Target, the ligand-binding domain-containing protein of the AsnC/Lrp transcription regulator family from Nitrososphaerota: MAEAFVLINCEIGSEEYVIEKLNLIAEVIEVHGTFGAYDILAKVEADNVETIRETITWKIRKIEKIRSTLTLMGIEGQT

Starting antibody Fv: VH: QITLKESGPTLVKPTQTLTLTCTFSGFSLSKSVNRVSWIRQPPGKALEWLASILSSDKKKYNPSLKSRLTVTKDTSKNQVVLTMTNMDPVDTATYYCARGLNSKIDYWGQGTLVTVSS VL: DIQMTQSPSSLSTSVGDRVTITCRASQDIGKYLAWYQQKPGKAPKLLIYDASKLHSGVASRFSGSGSGTDFTFTISSLQPEDVATYFCQQYFLFPLTFGQGTKLEIK

The two are predicted to dock like this:
């Protein structure tokens, strides 16, 4: 198992829309609205790092109204 | 060896609430479990996804049935429980619990047929 | 919701024949499609995932191809034990959805 945390900035006023779309993605297991440098935090879980990268590229980044993303890859066992 | 087994009533009257239990063997739910899903199949018809509980304990429900479904996890008993309210004869189906990664499903229970009739 | 449409709904053919089943998604789902086999009275069994990858322990006569909206499942040479219903499932987005199935019989 691999996991990643994706920090997301979106267009002003579009946070609920982006959260709704994120919650439809099978690999996205948590979605949190945030206040600060980023608008949304998404936790992604998959078999391997390749699948995580594919989810971010082909599912998350395809959501309209996203301005930028930053991916933090999880280190197994550091929790 | 990982196994899943569905248990619960096989006959339910209309309007009653169905409670089904999925019991896991060969691994512990107290450890990270990828995903557990409930899927049903009416006789001779397509499979229909009902609900999933994710490794984060977040629950996902089929939107057409969301008001009738609750899924919970009991790690002390190594079980996942599905509750479906207001049963109707059209809900007659074989109910499966299943485990899978990334929502592809690689372990299925044997299924339990639930008949809803007066 | 993403609808999955299979064809044909049933198929009767001979041992040794090549079998082809198609699945069409109502929108682009990339490669996020699985194929299952379900024998009468039994739970489904995963055969193919990510459109074309063979699941562990599955016979090499089974294969899958396609991406986007059009997918194909093939049995290169039908065996007697392959009598079953076959169906696709998308896992691109929730709600997870399945094709209606293709019942395969031997003449």
């Amino acid at each position: 198992m691999a996991e990643a945390f994706v920090l997301i900035n979106c267009e002003i006023g579009s946070e609920e829309y982006v959260i709704e779309k994120l919650n439809l993605i099978a690999e996205v297991i948590e979605v949190h609205g945030t206040f600060g440098a980023y608008d949304i935090l998404a936790k992604v879980e998959a078999d391997n790092v390749e699948t995580i990268r594919e989810t971010i590229t082909w599912k998350i980044r395809k959501i309209e109204k996203i301005r930028s993303t930053l991916t933090l890859m999880g280190i197994e066992g550091q929790t | 060896q990982i196994t899943l087994k569905e248990s619960g009533p096989t006959l339910v009257k209309p309007t009653q609430t169905l409670t089904l239990t999925c019991t896991f063997s060969g691994f512990s739910l107290s450890k990270s479990v990828n995903r557990v899903s409930w899927i049903r199949q009416p006789p001779g018809k397509a499979l229909e996804w009902l609900a999933s509980i994710l490794s984060s304990d977040k629950k996902k429900y089929n939107p057409s049935l969301k008001s009738r479904l609750t899924v919970t996890k009991d790690t002390s008993k190594n079980q996942v429980v599905l509750t479906m309210t207001n049963m109707d004869p059209v809900d007659t189906a074989t109910y499966y619990c299943a485990r899978g990664l990334n929502s592809k499903i690689d372990y299925w229970g044997q299924g339990t047929l639930v008949t809803v009739s007066s | 919701d993403i609808q999955m449409t299979q064809s044909p709904s049933s198929l009767s053919t001979s041992v040794g024949d090549r079998v082809t089943i198609t699945c069409r998604a109502s929108q682009d789902i990339g490669k996020y499609l699985a194929w299952y086999q379900q024998k009468p009275g039994k739970a489904p069994k995963l055969l193919i995932y990510d459109a074309s990858k063979l699941h562990s322990g599955v016979a090499s006569r089974f294969s899958g191809s396609g991406s986007g909206t059009d997918f194909t499942f093939t049995i290169s040479s039908l065996q007697p034990e392959d009598v079953a219903t076959y169906f696709c499932q998308q896992y691109f987005l929730f709600p997870l959805t399945f094709g209606q199935g293709t019942k395969l019989e031997i003449k």

The site spans target Asn23 to Ile29, a patch formed by Met1, Glu45, Ala46 and Asp47, and helical residues from Thr51 to Lys59. Numbering runs sequentially along each chain. Binder residues are marked VH or VL, and unmarked residues belong to the target. All structures and binding effects here are computed, not measured.

## Candidate 1: VH S56T

VH Ser56, in CDR-H2, hydrogen-bonds to the Ile29 backbone and rests against Ile29 and Glu30. The predicted outcome of S56T is no real change in binding. Threonine keeps only the Ile29 packing, and VH Leu54 loses its own contact with Ile29, suggesting that the lost interactions contribute little. The starting design remains the template, the best design so far.

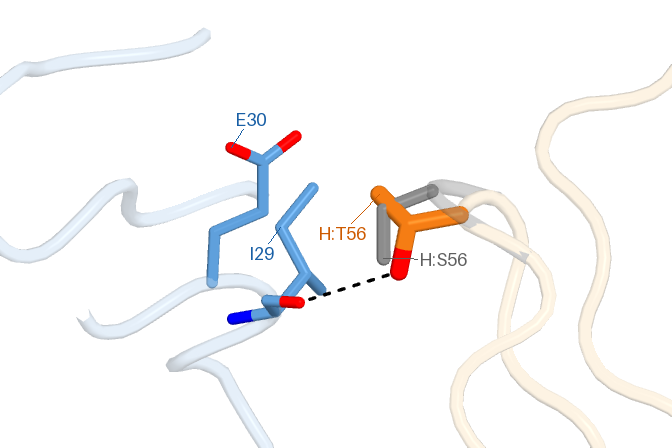
VH S56T beside Ile29 and Glu30, with the old side chain gray, the new one orange and target residues blue. Throughout, dashed lines are the polar contacts of just the one model drawn; the text goes by what most predictions agree on, which may be fewer bonds.

## Candidate 2: VL F94L

VL Phe94, in CDR-L3, lies against Leu24 and Ala26 and shares a backbone-to-backbone hydrogen bond with Leu24. With F94L, the binder is predicted to bind far more avidly.

Leucine preserves these contacts. Elsewhere, VH Lys60 gains a hydrogen bond to the Val28 backbone, while VH Ser56 lets go of Ile29 and Glu30. The smaller side chain may allow the Fv to settle more favorably against this loop. F94L enters the template.

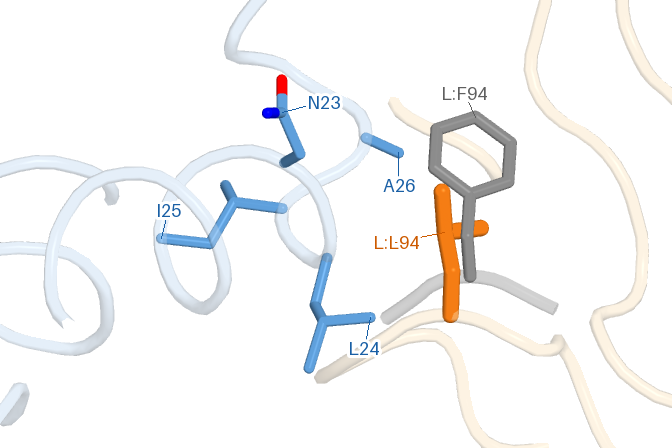
VL F94L with target residues Asn23 to Ala26.

## Candidate 3: VH V33L

VH Val33, in CDR-H1, touches Met1 and Glu45. If V33L is tested, it is expected to come out far behind the template. Leucine reaches Ala46 and Asp47 as well, but more contact need not mean a better fit: the longer side chain may crowd this partly acidic patch.

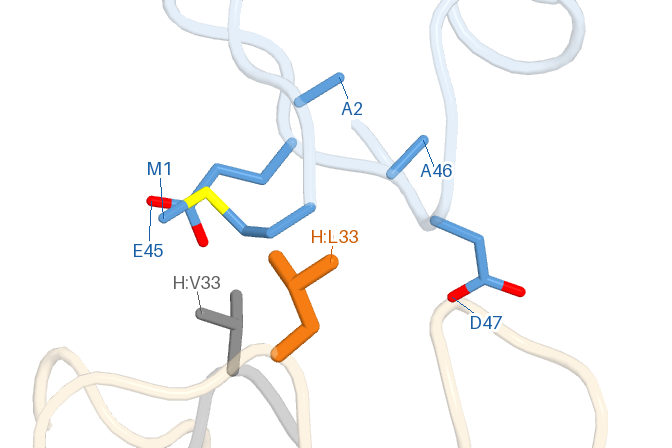
VH V33L near Met1, Glu45, Ala46 and Asp47.

## Candidate 4: VL L93W

VL Leu93, in CDR-L3, sits against Leu24. The computed outcome of L93W is a loss of binding. Tryptophan spreads across Lys21, Leu24, Ile25 and Ile63. These added contacts do not explain the loss, though the rigid ring may be too bulky to sit comfortably.

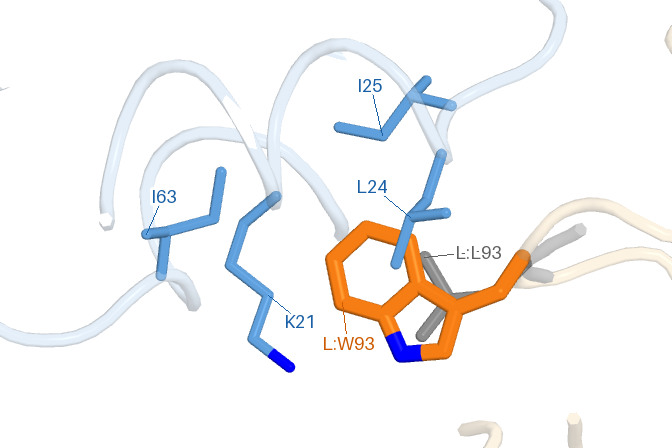
VL L93W among Lys21, Leu24, Ile25 and Ile63.

## Candidate 5: VH R35Y

VH Arg35, in CDR-H1, donates a hydrogen bond to the Ala26 backbone. With R35Y, the modelled binder may well bind just as before. Tyrosine only grazes Ala26, Glu27 and Glu45, and VH Asn102 loses contact with Ala46. The arginine's bond appears dispensable, but the substitution is not kept.

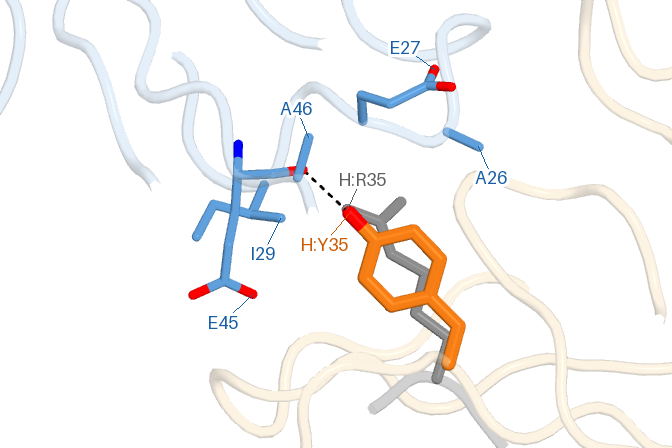
VH R35Y near Ala26, Glu27 and Glu45.

## Candidate 6: VH N102H

VH Asn102, in CDR-H3, contacts Ala46 and Thr51 and hydrogen-bonds to Asp47. N102H is expected to come out level with the template. Histidine trades those interactions for packing against Asp47, apparently an even exchange, and asparagine stays.

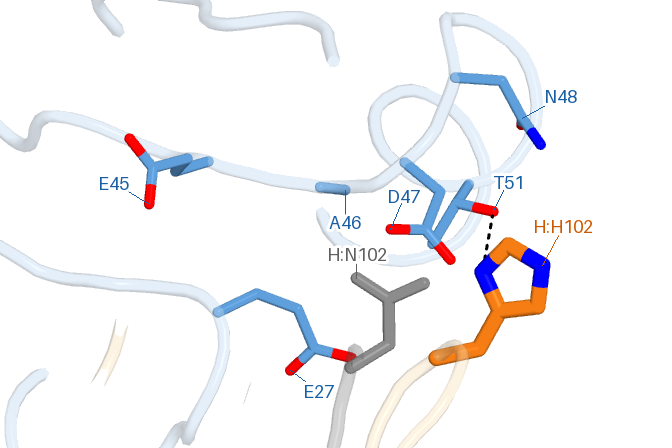
VH N102H with Ala46, Asp47 and Thr51.

## Candidate 7: VL D28N

VL Asp28, in CDR-L1, forms a salt bridge with Lys62. The predicted outcome of D28N is essentially unchanged binding. Asparagine finds no lasting partner, while VH Asn102 gains packing against Asp47. An ion pair at the edge of a site may barely repay the cost of shedding water. The template is unchanged.

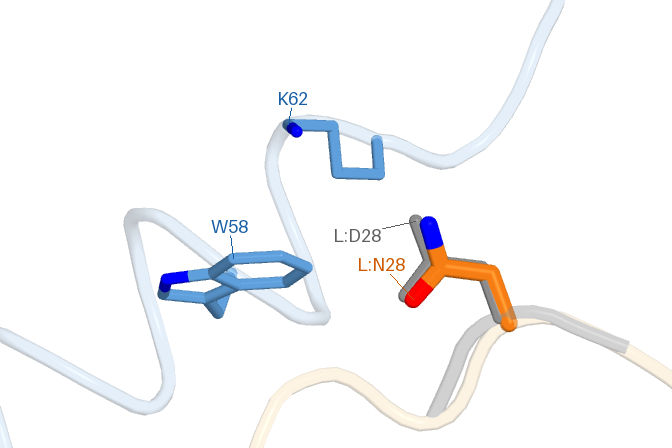
VL D28N near Trp58 and Lys62.

## Candidate 8: VH S103T

VH Ser103, in CDR-H3, just brushes Ala26. With S103T, the binder is predicted to bind much as before. Threonine leans on Glu27, while VH Asn102 parts from Ala46. The two small changes may cancel, and serine stays.

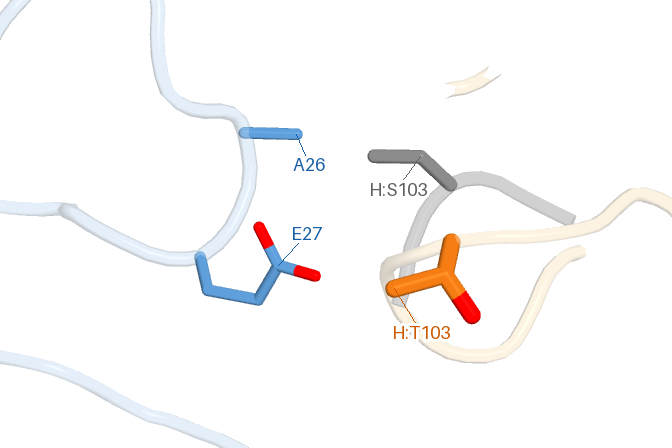
VH S103T beside Ala26 and Glu27.

## Candidate 9: VL Y32D

VL Tyr32, in CDR-L1, lies along Lys59. If Y32D is tested, it is expected to fall far behind the template.

Aspartate forms a salt bridge with Lys59, and VH Lys104 gains one with Asp47, but the new carboxylate also sits close to Glu27. That repulsion, together with the loss of aromatic packing, probably outweighs both ion pairs.

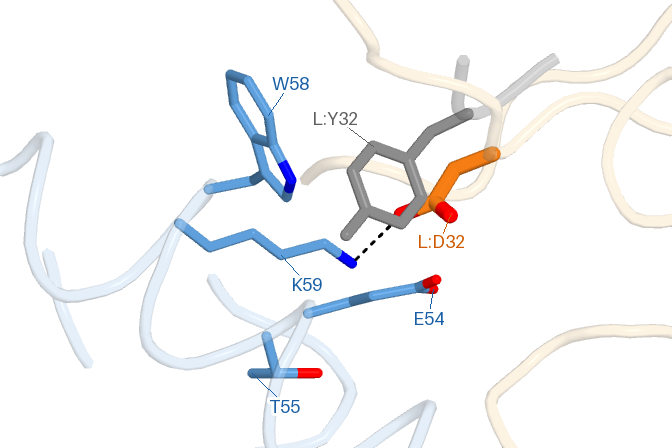
VL Y32D facing Glu54, Thr55, Trp58 and Lys59.

## Candidate 10: VL Y32M

Here the VL Tyr32 ring on Lys59 gives way to an uncharged, flexible side chain. The computed outcome of Y32M is weaker binding. Methionine still touches Lys59, but the salt bridge between VL Lys31 and Glu54 disappears. Both substitutions at this position suggest that a flat ring suits the helix surface better.

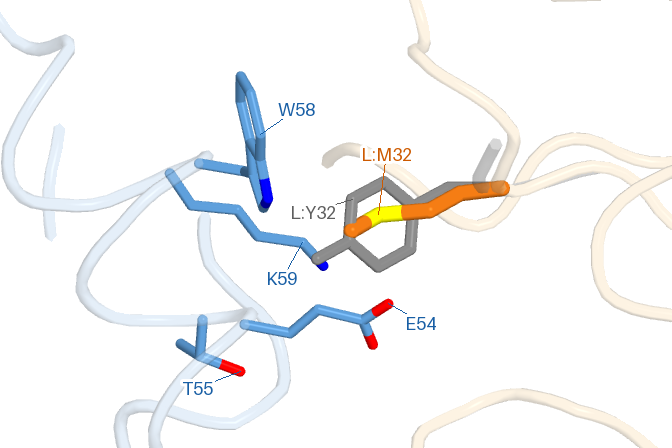
VL Y32M facing Glu54, Thr55, Trp58 and Lys59.

## Candidate 11: VL K31R

VL Lys31, in CDR-L1, pairs with Glu54. With K31R, the modelled binder may well hold the target just as before. Arginine makes no stable contact, and VH Asn102 loses its Ala46 packing. The bridge therefore seems minor, and its loss is unlikely to explain the Y32M result alone. Lysine stays.

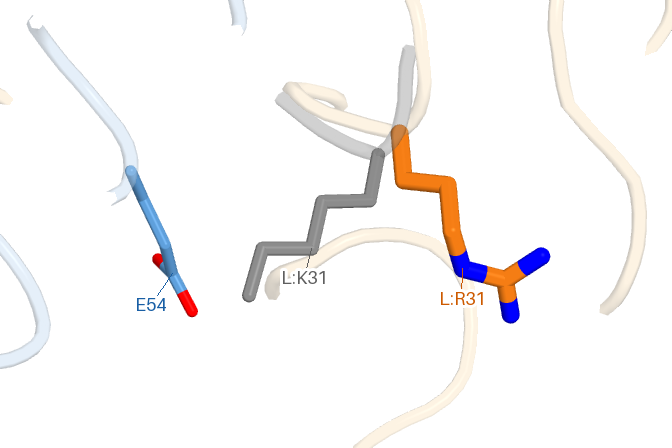
VL K31R near Glu54.

## Candidate 12: VL L93K

This substitution puts a charge where VL Leu93 meets Leu24. L93K is predicted to come out far behind the template. Lysine also rests on Leu24, so the contacts alone offer no explanation. Partly burying a charge may be costly, and together with L93W this points to a preference for a medium-sized nonpolar residue.

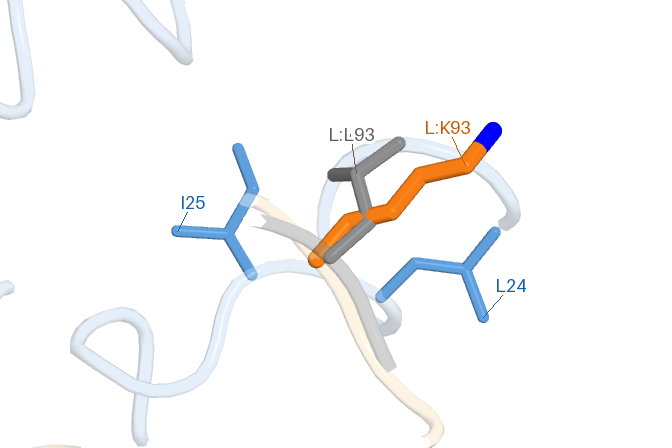
VL L93K beside Leu24 and Ile25.

## Candidate 13: VH L54Y

VH Leu54, in CDR-H2, packs against Ile29. The predicted outcome of L54Y is a gain in binding.

Tyrosine keeps the Ile29 contact and hydrogen-bonds to the Ala26 backbone, which VH Arg35 releases. VH Lys60 gains a bond to the Ile25 backbone, and VH Asn102 leaves Ala46. The likely advantage is that one side chain supplies both a ring for nonpolar packing and a hydroxyl for the loop backbone. L54Y joins F94L in the template.

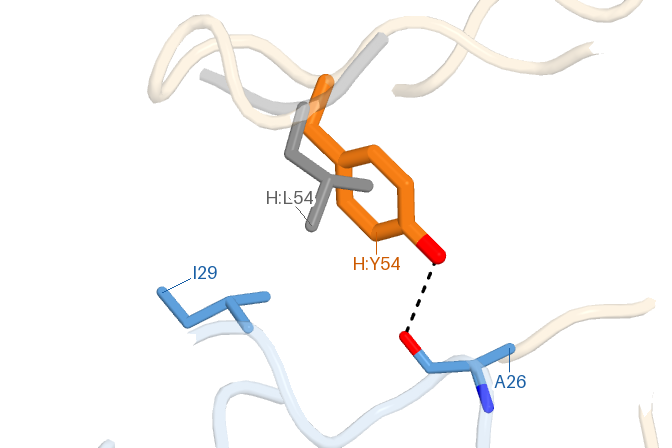
VH L54Y with Ala26 and Ile29.

## Candidate 14: VH S103T

In the updated template, VH Ser103 hydrogen-bonds to Glu27. With S103T, the binder is expected to bind about as avidly as before. Threonine replaces the bond with packing on the same glutamate, so either small residue seems acceptable. Serine is retained.

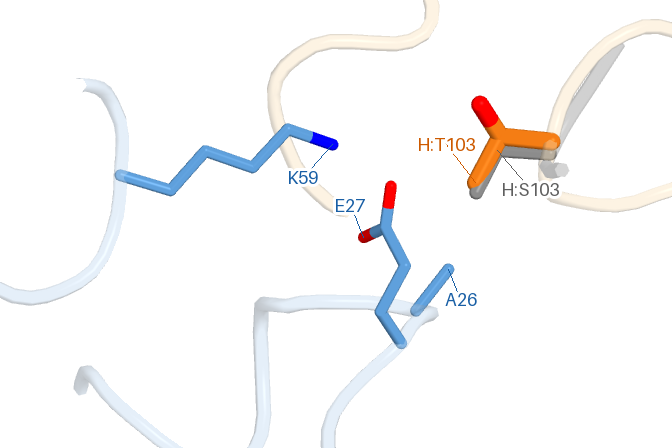
VH S103T near Ala26, Glu27 and Lys59.

## Candidate 15: VH V33L

VH Val33 now touches Met1, Ala46 and Asp47. If V33L is tested in this setting, it is predicted to trail the template. Leucine adds Glu45, while VH Asn102 loses contact with Thr51. A loss on both templates supports the inference that space here is limited.

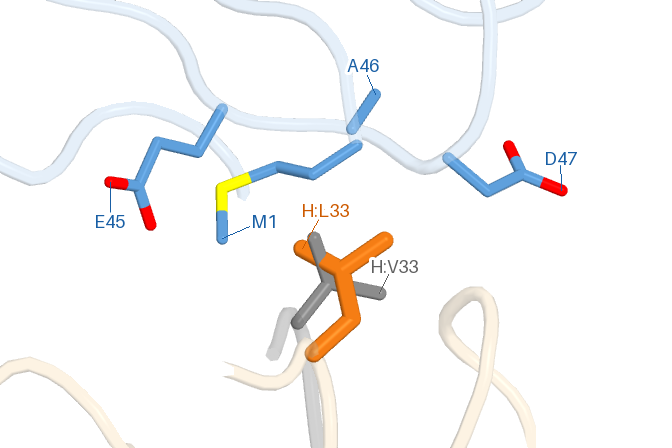
VH V33L among Met1, Glu45, Ala46 and Asp47.

## Candidate 16: VH L101Y

VH Leu101, in CDR-H3, makes only glancing contact with Asp47. The computed outcome of L101Y is no appreciable change in binding. Tyrosine presses against Asp47 and hydrogen-bonds to it, but VH Asn102 loses Thr51, which may offset the benefit. Leucine stays.

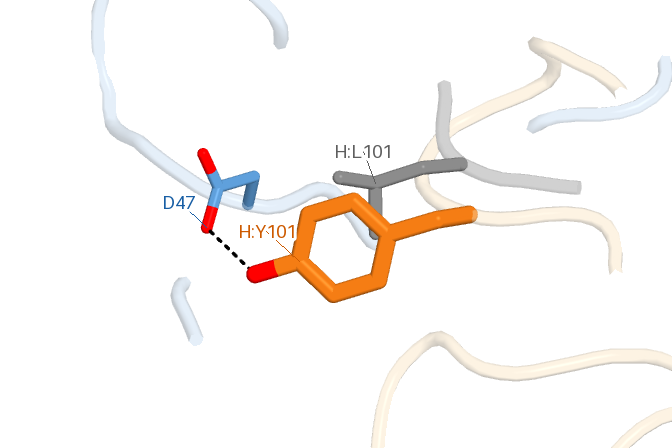
VH L101Y beside Asp47.

## What the predictions favor

The best design carries VH L54Y + VL F94L. It is predicted to bind far better than the start, and its interface is modelled with confidence.

Final sequence: VH: QITLKESGPTLVKPTQTLTLTCTFSGFSLSKSVNRVSWIRQPPGKALEWLASIYSSDKKKYNPSLKSRLTVTKDTSKNQVVLTMTNMDPVDTATYYCARGLNSKIDYWGQGTLVTVSS VL: DIQMTQSPSSLSTSVGDRVTITCRASQDIGKYLAWYQQKPGKAPKLLIYDASKLHSGVASRFSGSGSGTDFTFTISSLQPEDVATYFCQQYFLLPLTFGQGTKLEIK

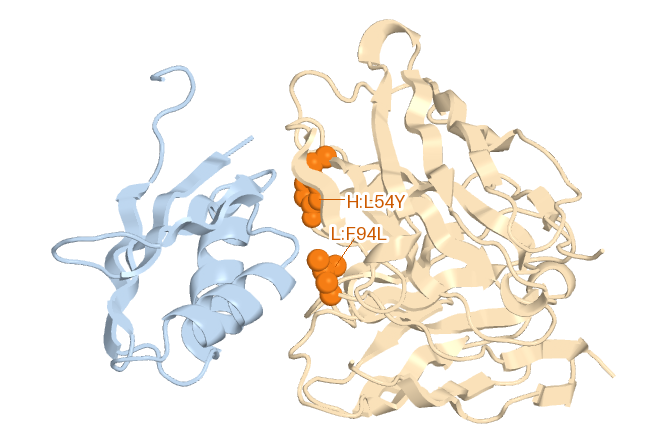
The whole complex, with the target pale blue, the binder pale orange, and VH Tyr54 and VL Leu94 as orange spheres.

The predictions favor a binder that grips the target backbone from Asn23 to Val28 while covering the nonpolar side chains nearby. VH Tyr54 bonds to Ala26 and, with VH Lys58, covers Ile29. VH Lys60 donates hydrogen bonds to Asn23, Ile25 and Val28. Around Leu24, medium-sized aliphatic residues do best, as VL Leu93 and VL Leu94 show.

On the helix, the preferred side chain is aromatic: VL Tyr32 lies against Trp58 and Lys59, while the backbones of VL Tyr91 and VL Phe92 bond to Lys59. The Met1 and Asp47 patch favors compact VH Val33. Polar VH Asn102 and VH Ser103 engage Asp47 and Glu27, respectively, and tolerate modest changes.

The predictions disfavor extra bulk at VH 33 or VL 93, a positive charge at VL 93, and removal of the ring at VL 32, especially in exchange for an acid near Glu27. Added contacts or salt bridges alone are a poor guide to predicted binding at this site.